A binder for this site on prefoldin subunit 1 faces two kinds of chemistry side by side. The edge of a β-strand offers backbone groups that need precisely aligned hydrogen-bond partners, while the neighbouring helices present nonpolar side chains interspersed with polar and charged ones.

Target sequence: MSSRIPDETLSQVLEKIQLQVYQTNQQLSALRAQIAAREREAKLNTLTLTELQAIQDPNAPFYRSVGKMFLQESQPVVLSELEQKQTAITSDLEALQKKQKYLQKQREDAQAHLKDIFSSVNRQQQQEA

Starting minibinder, 69 residues: SEVSRIAVVYAEPDERVLLVLADRGFRLRYRLPRDASDEEVERRMQEAAEEAAAADDAGEPYKVVDVRQ

This is the structural model for those sequences.
């Protein structure tokens, strides 16, 4: 008596793996957009810091918008907030880039799996012929 | 997330400078006479903030604008 587990056809297995590759590609596409957006945000934040730090007037009032109004804030508070924002953006970029590398490897592994299954199907068909 | 705009008023030898920095990179610099009143500077700050907000809402690219009196 055969002791085989209920057959999932090789076609169904191939279809599952192809769906995995498709989903990984969708994730990589979204991730690429996120990385680009964070890179742009980091560049703009750096430009803002550079412009504010170049001001040589220690008495210059800084303001931050709240709705349609401006509220005066101290220079150290504004600069500290921008520096904290830079650190957060950089940390997010590192995490996104690590996730990108992981997903690229996952895609490569899935594609190699497809190749192995196709080779196995081809050998089985030759043996039955 | 909240759009953030920063404004600074500072003095240079020959002029007062109003700098408005918009979240999406629009930069506006007004150069006013050295003797411009605080009330005129505040009015210009509100006008510049409205212009910067409009630029952010329109999704305009990074841009620097210098305005002189």
């Amino acid at each position: 008596m055969s002791s085989r587990i209920p057959d999932e056809t090789l076609s169904q297995v191939l279809e599952k793996i192809q769906l995995q590759v498709y989903q990984t590609n969708q994730q990589l596409s979204a991730l690429r957009a996120q990385i680009a957006a964070r890179e742009r945000e980091a560049k703009l934040n750096t430009l803002t810091l550079t412009e504010l730090q170049a001001i040589q007037d220690p008495n210059a009032p800084f303001y931050r918008s709240v709705g349609k109004m401006f509220l005066q804030e101290s220079q150290p508070v504004v600069l500290s907030e921008l520096e904290q924002k830079q650190t957060a953006i950089t940390s997010d970029l590192e995490a996104l880039q690590k996730k990108q590398k992981y997903l690229q490897k996952q895609r490569e592994d899935a594609q190699a799996h497809l190749k192995d299954i196709f080779s196995s199907v081809n050998r089985q068909q030759q043996q039955e012929a | 997330s909240e759009v953030s705009r920063i404004a600074v008023v500072y003095a240079e030898p020959d002029e007062r400078v109003l700098l408005v920095l918009a979240d999406r990179g629009f930069r506006l610099r007004y150069r006013l006479p050295r003797d411009a009143s605080d009330e005129e500077v505040e009015r210009r700050m509100q006008e510049a903030a409205e212009e910067a907000a409009a630029a952010d809402d329109a999704g305009e690219p990074y841009k620097v604008v210098d305005v002189r009196q």

The binder's first strand pairs with the target's edge, R5, A7 and V9 making backbone hydrogen bonds to target S65, Y63 and P61. Binder I6, L21 and R27 meet the target's helices, and the binder's own helix lies against target Y63 and F70.

Each mutant is made from the best design so far, the baseline, and compared with it. All structures, and all gains, losses and neutral effects, are computational estimates rather than measurements.

## Mutant 1: R24V, G25L

The R24V/G25L variant is predicted to bind the target far worse. Binder R24 and G25, at the entry to the third strand, only graze target L44, and the mutant cannot be placed reliably on the target. The turn may need glycine's backbone freedom, although the two mutations are not separated.

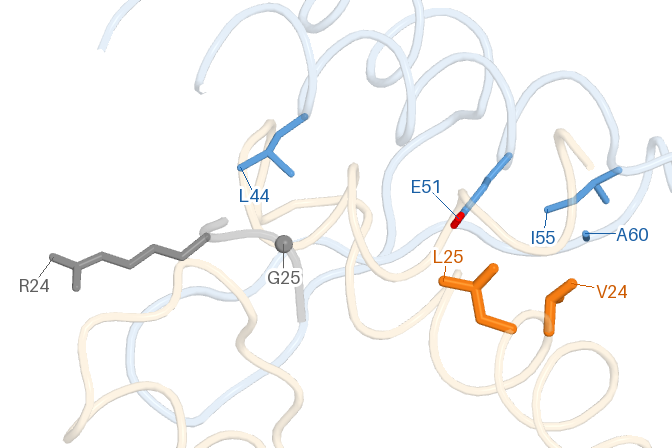
R24V and G25L laid onto the baseline pose near target L44, with old side chains gray, new ones orange and target residues blue. Throughout, dashed lines are the polar contacts of just the one model drawn; a bond that most other predictions lack is treated as absent in the text.

## Mutant 2: R5F, A11D

For R5F with A11D, the computed verdict is an equivalent binder, and the baseline stays. F5 keeps the strand pairing and adds packing against target S65 and F70. At the strand's other end, D11 loses the backbone hydrogen bond to target D57, and the salt bridge from binder D23 to target K85 also disappears. Gains and losses may cancel.

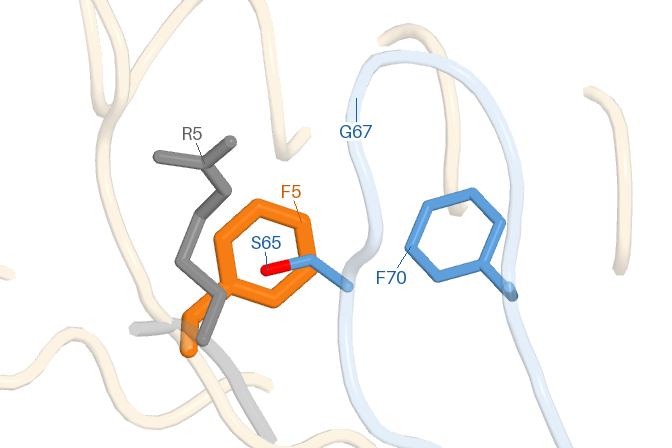
R5F beside target S65, G67 and F70.

## Mutant 3: S4Q, A11H, G25Y

Following S4Q, A11H and G25Y, the modelled complex is less stable. Loop residue 4 merely trades faint contacts with target R64 and S65 for one with K85. H11 gives up the hydrogen bond to target D57, and Y25 finds no lasting partner. Replacing G25 again accompanies a loss, which suggests a structural role for it.

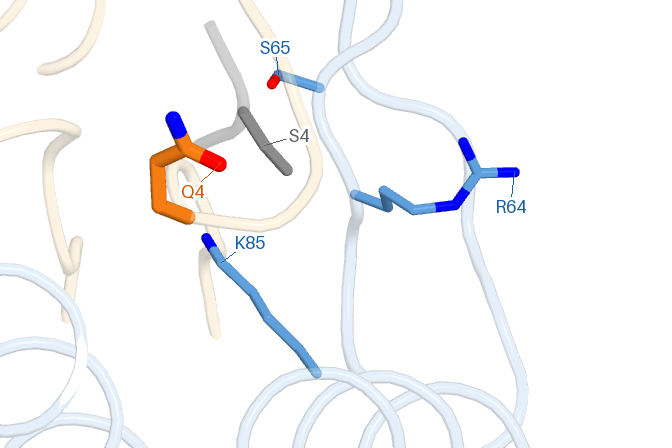
S4Q with target R64, S65 and K85.

## Mutant 4: R5M, K63R

Predicted affinity after R5M and K63R is improved, and both enter the baseline. M5 retains the hydrogen bonds to target S65 and now rests on target F70, an aromatic ring well suited to its flexible, nonpolar side chain. Binder loop position 63 has no stable contact before or after, so M5 is the likelier contributor.

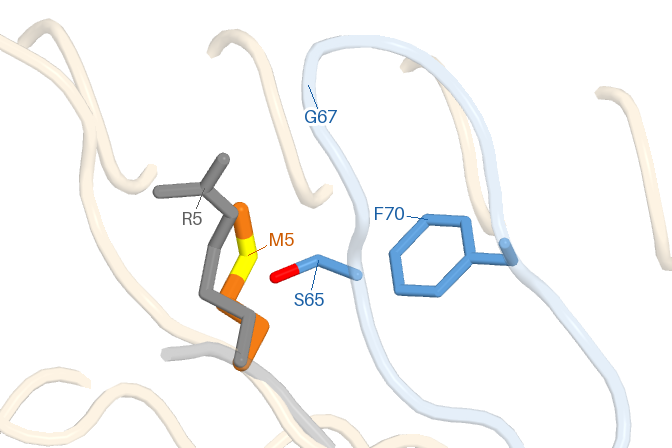
R5M beside target S65, G67 and F70.

## Mutant 5: V9I, R29L, E60D

The V9I/R29L/E60D variant is expected to bind worse. I9 keeps its backbone bond and reaches target Y63, but binder A7 stops packing on that ring and A11 releases target D57. In the third strand, L29 cannot replace arginine's salt bridge to target E51, a plausible cost. Binder loop position 60 stays out of contact.

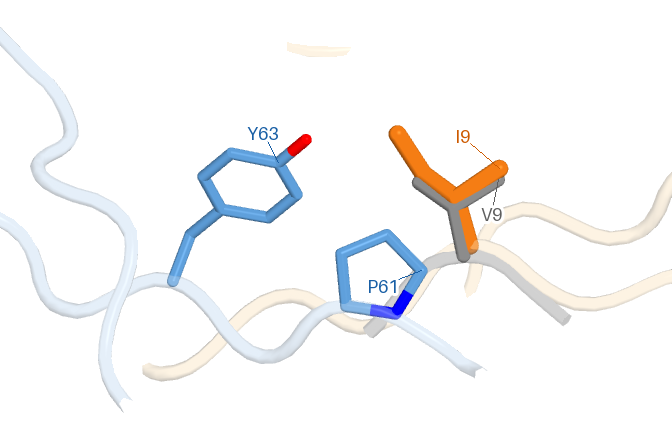
V9I with target P61 and Y63.

## Mutant 6: E2H, A11K, A49G

For E2H, A11K and A49G, the predicted verdict is an improved binder, and all three are carried forward. K11 keeps the backbone bond to target D57, H2 has no lasting contact, and helix residue G49 largely withdraws from target F70, while binder M5 gains packing on target S65. More positive charge near the acidic target D57 might help, but the contacts do not clearly explain the gain.

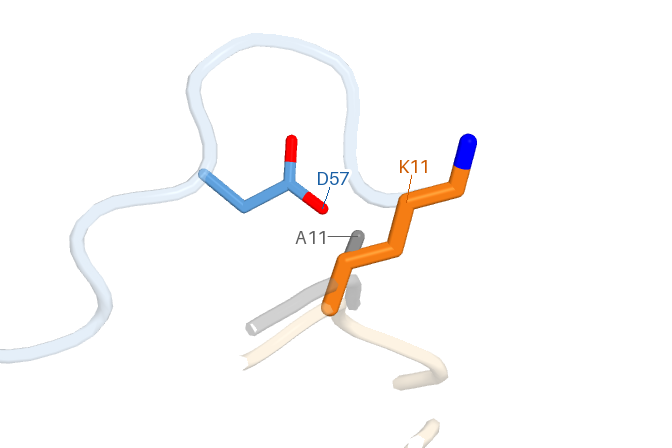
A11K beside target D57.

## Mutant 7: L19F, R27Y

Following L19F and R27Y, the complex is predicted to be less stable. In the second strand, F19 lies against target E51 as leucine does. In the third, R27 hydrogen-bonds to target T48 and the backbone of target L44; Y27 keeps both partners and adds packing on target L47, T48 and E51. These richer contacts leave the loss unexplained.

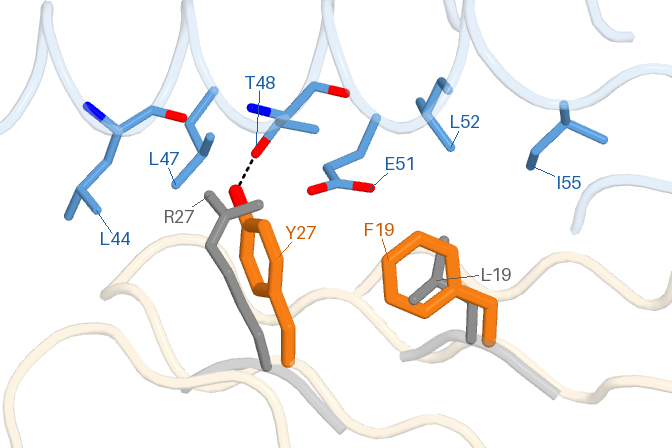
R27Y and L19F among target L44, L47, T48 and E51.

## Mutant 8: V9L, R27L

Computed affinity after V9L and R27L is greatly reduced. L9 preserves the backbone bond to target P61. L27 leans on target E51, but its hydrocarbon side chain cannot supply the hydrogen bonds to target L44 and T48. Binder I6 and L19 also lose packing on target L52 and E51, respectively, suggesting a looser fit along the helix.

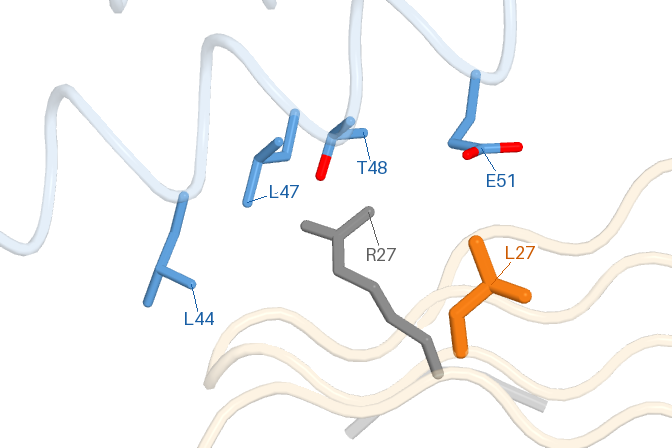
R27L with target L44, L47, T48 and E51.

## Mutant 9: S4Y, V9L, K11H

The S4Y/V9L/K11H variant is predicted to bind far worse. Y4 gains packing on target R64 and a hydrogen bond to target E81, and L9 stays paired. However, binder H11 and Y10 both let go of target D57, and L19 leaves target E51. V9L features in another large loss, perhaps because leucine suits a strand less well than β-branched valine.

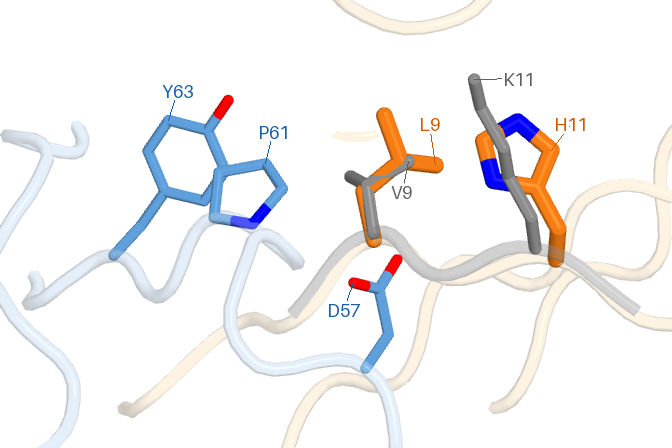
V9L and K11H with target D57, P61 and Y63.

## Mutant 10: M5S, R24L

For M5S with R24L, the computed verdict is an impaired binder. S5 keeps its hydrogen bonds and still meets target F70, but no longer packs on target S65. L24 only brushes target R40 and L44. Small, polar serine probably buries less surface than methionine, though the loss of R24 may also matter.

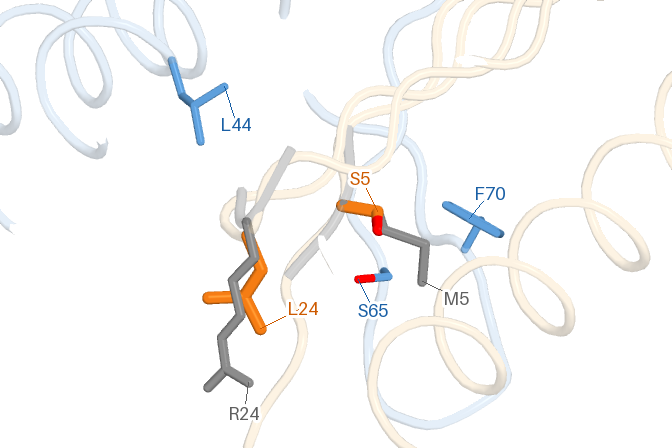
M5S and R24L with target L44, S65 and F70.

## Mutant 11: A7L, R27K

Following A7L and R27K, the modelled complex is much less stable. L7 keeps its backbone bond to target Y63 and its contact with target F70, but loses packing on the tyrosine. K27 exchanges the hydrogen bonds to target L44 and T48 for a salt bridge to target E51, from which binder L19 withdraws. Positive charge alone apparently does not reproduce the contacts of arginine's broad guanidinium group.

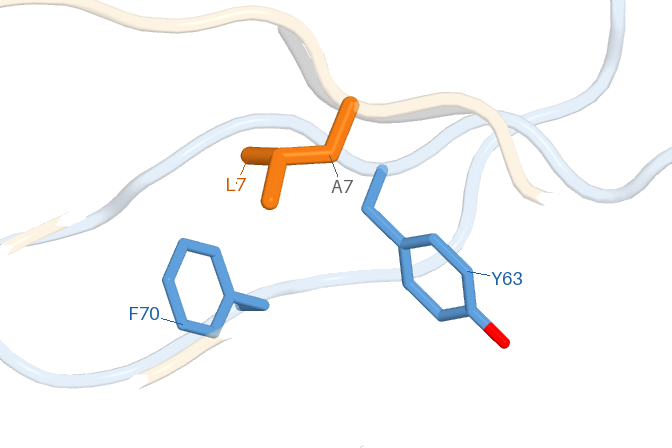
A7L beside target Y63 and F70.

## Mutant 12: K11L, Q46L, V65I

Predicted affinity after K11L, Q46L and V65I is essentially unchanged, so none is kept. L11 still bonds to target D57 through its backbone, which requires no charge. Helix position 46 skims target K68, M69 and F70 with either side chain, and binder loop position 65 remains outside the interface.

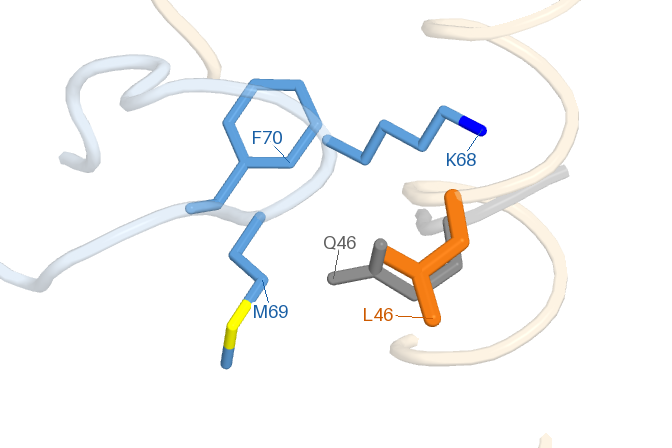
Q46L near target K68, M69 and F70.

## Mutant 13: R24L, R29N, Y62A

The R24L/R29N/Y62A variant is expected to bind far worse. Short, neutral N29 loses the salt bridge to target E51, binder L19 leaves that residue too, and Y10 and K11 release target D57. Position 24 remains marginal. Binder Y62 has no stable target contact in this baseline, but removing its ring could disturb the binder's own fold.

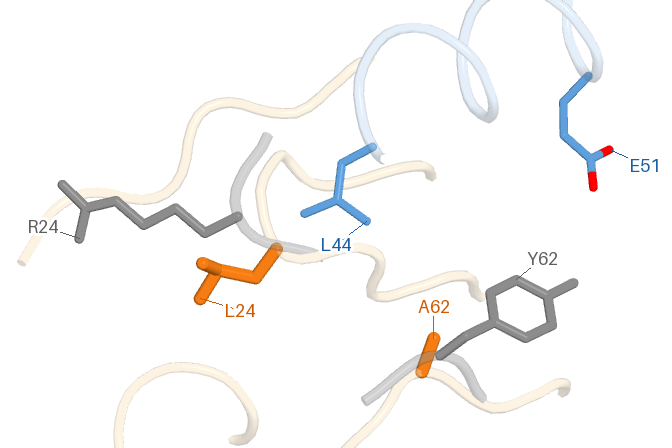
Y62A and R24L with target L44 and E51.

## Mutant 14: M5N, A7Y, L19Y

For M5N, A7Y and L19Y, the predicted verdict is an impaired binder. N5 loses the pairing with target S65, Y7 retains alanine's partners, and Y19 swaps packing on target E51 for a hydrogen bond. New contacts form around target Y63 and F70, but those to target V78 and D57 are lost. A bulky residue at the strand's centre may unseat its ends.

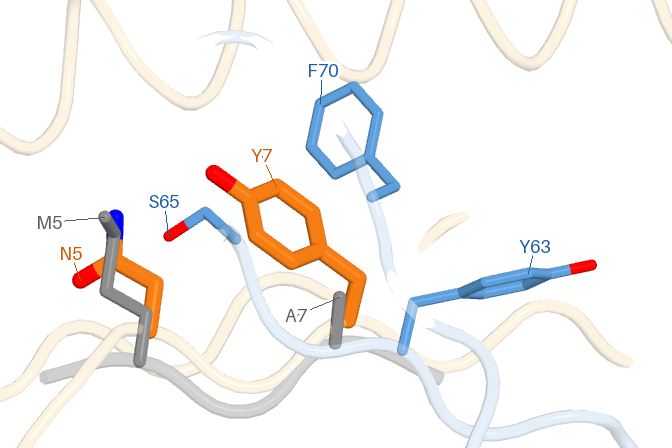
A7Y and M5N with target Y63, S65 and F70.

## Mutant 15: S4E, Q46L, Q69D

Following S4E, Q46L and Q69D, the modelled complex is about equally stable, and the baseline stands. Binder positions 4 and 46 keep only their glancing contacts, and terminal position 69 has no lasting partner. The added negative charges presumably stay in water.

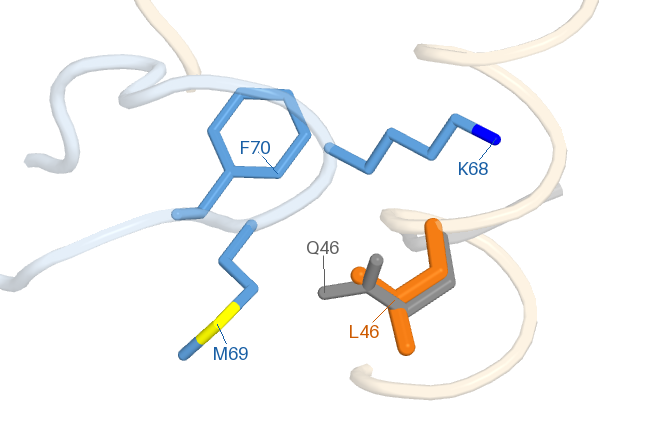
Q46L alongside target K68, M69 and F70.

## Mutant 16: K11E, L32F, Q46L

Computed affinity after K11E, L32F and Q46L is about the same, and none is adopted. F32, in the third strand, stays clear of the target, L46 remains peripheral, and binder I6 gains contact with target R64. E11 keeps the backbone bond to target D57 despite the charge reversal, which argues against lysine's charge as the explanation for mutant 6.

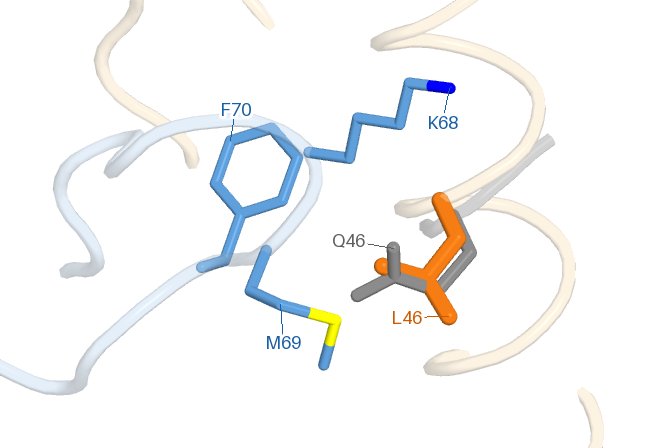
Q46L with target K68, M69 and F70.

## Mutant 17: I6L, D23R

The I6L/D23R variant is predicted to bind worse. I6 sits among target L52, V78 and L82; its isomer leucine keeps only V78 and meets target R64 instead, suggesting that shape matters in this nonpolar patch. Loop residue R23 loses a faint contact with target K85. Binder L19, L21 and R27 each lose a contact with the target helix as well.

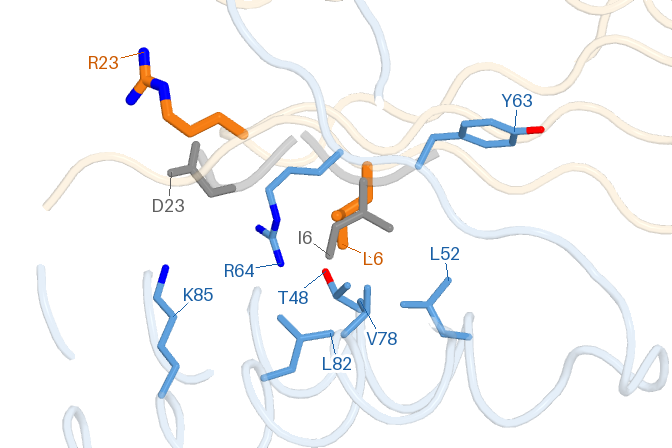
I6L and D23R with target L52, R64, V78, L82 and K85.

## Mutant 18: I6D, L21Y, Q46F

For I6D, L21Y and Q46F, the computed verdict is a severely impaired binder. D6 abandons the nonpolar patch for a salt bridge to target R64. In the second strand, Y21 keeps target T48 and L52 but loses E51, while helix residue F46 settles on target M69. The new contacts probably cannot repay the lost burial of isoleucine.

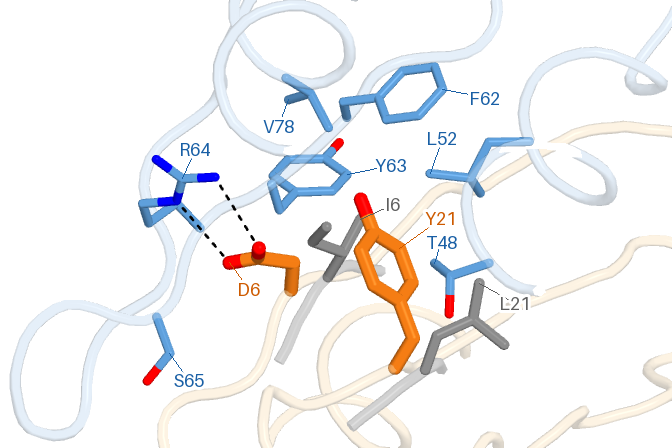
I6D and L21Y with target T48, L52, R64 and V78.

## Mutant 19: L19V, L21S

Following L19V and L21S, the complex is predicted to be much less stable. V19 scarcely reaches target E51, and S21 replaces packing on target T48, E51 and L52 with a hydrogen bond to T48. Binder I6 also loses target L52. Shortening both leucines likely strips the target helix of its nonpolar cover.

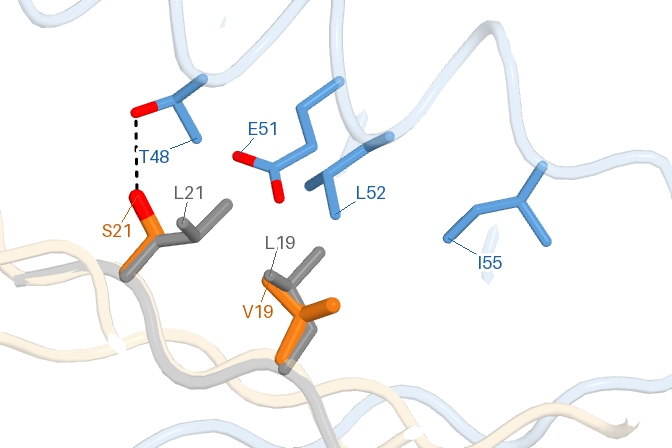
L21S and L19V with target T48, E51, L52 and I55.

## The resulting design

The best design overall is mutant 6, which carries E2H, R5M, A11K, A49G and K63R. It is predicted to be far better than the starting binder, and its interface is modelled with confidence.

Final sequence: SHVSMIAVVYKEPDERVLLVLADRGFRLRYRLPRDASDEEVERRMQEAGEEAAAADDAGEPYRVVDVRQ

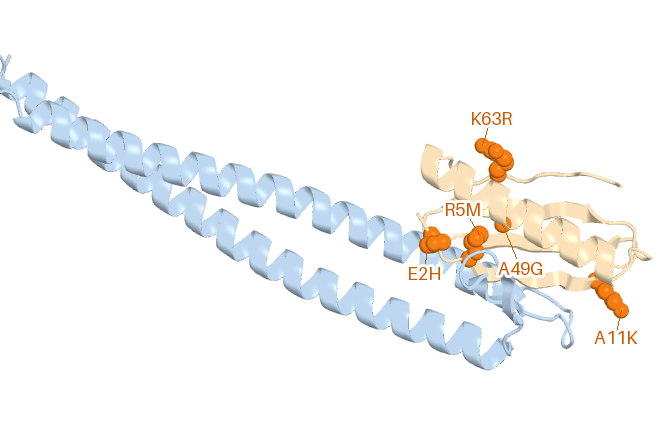
The final complex, with the target pale blue, the binder pale orange and side chains that differ from the start as orange spheres.

## What this target asks of a binder

The predictions favor a strand whose positions 5, 7 and 9 pair with target S65, Y63 and P61, with methionine, small alanine and valine as their respective side chains. The intervening residues supply nonpolar packing: I6 against target L52, V78 and L82, and V8 and Y10 against target I55. Binder M5, A7 and M45 share target F70.

Along the target helix, the favored arrangement has leucines at binder positions 19 and 21, R27 hydrogen-bonding to target L44 and T48, and R29 pairing with target E51. Binder position 11 bonds through its backbone and accepts lysine, leucine or glutamate, while peripheral position 46 accepts glutamine or leucine.

Because the mutations come in groups, these individual preferences are inferences. With that caution, the predictions argue against small or polar replacements at binder positions 5, 6 and 21, added bulk at 7 and 9, and replacement of R24, G25, R27 or R29. A new hydrogen bond or salt bridge appears a poor exchange for well-fitted nonpolar packing.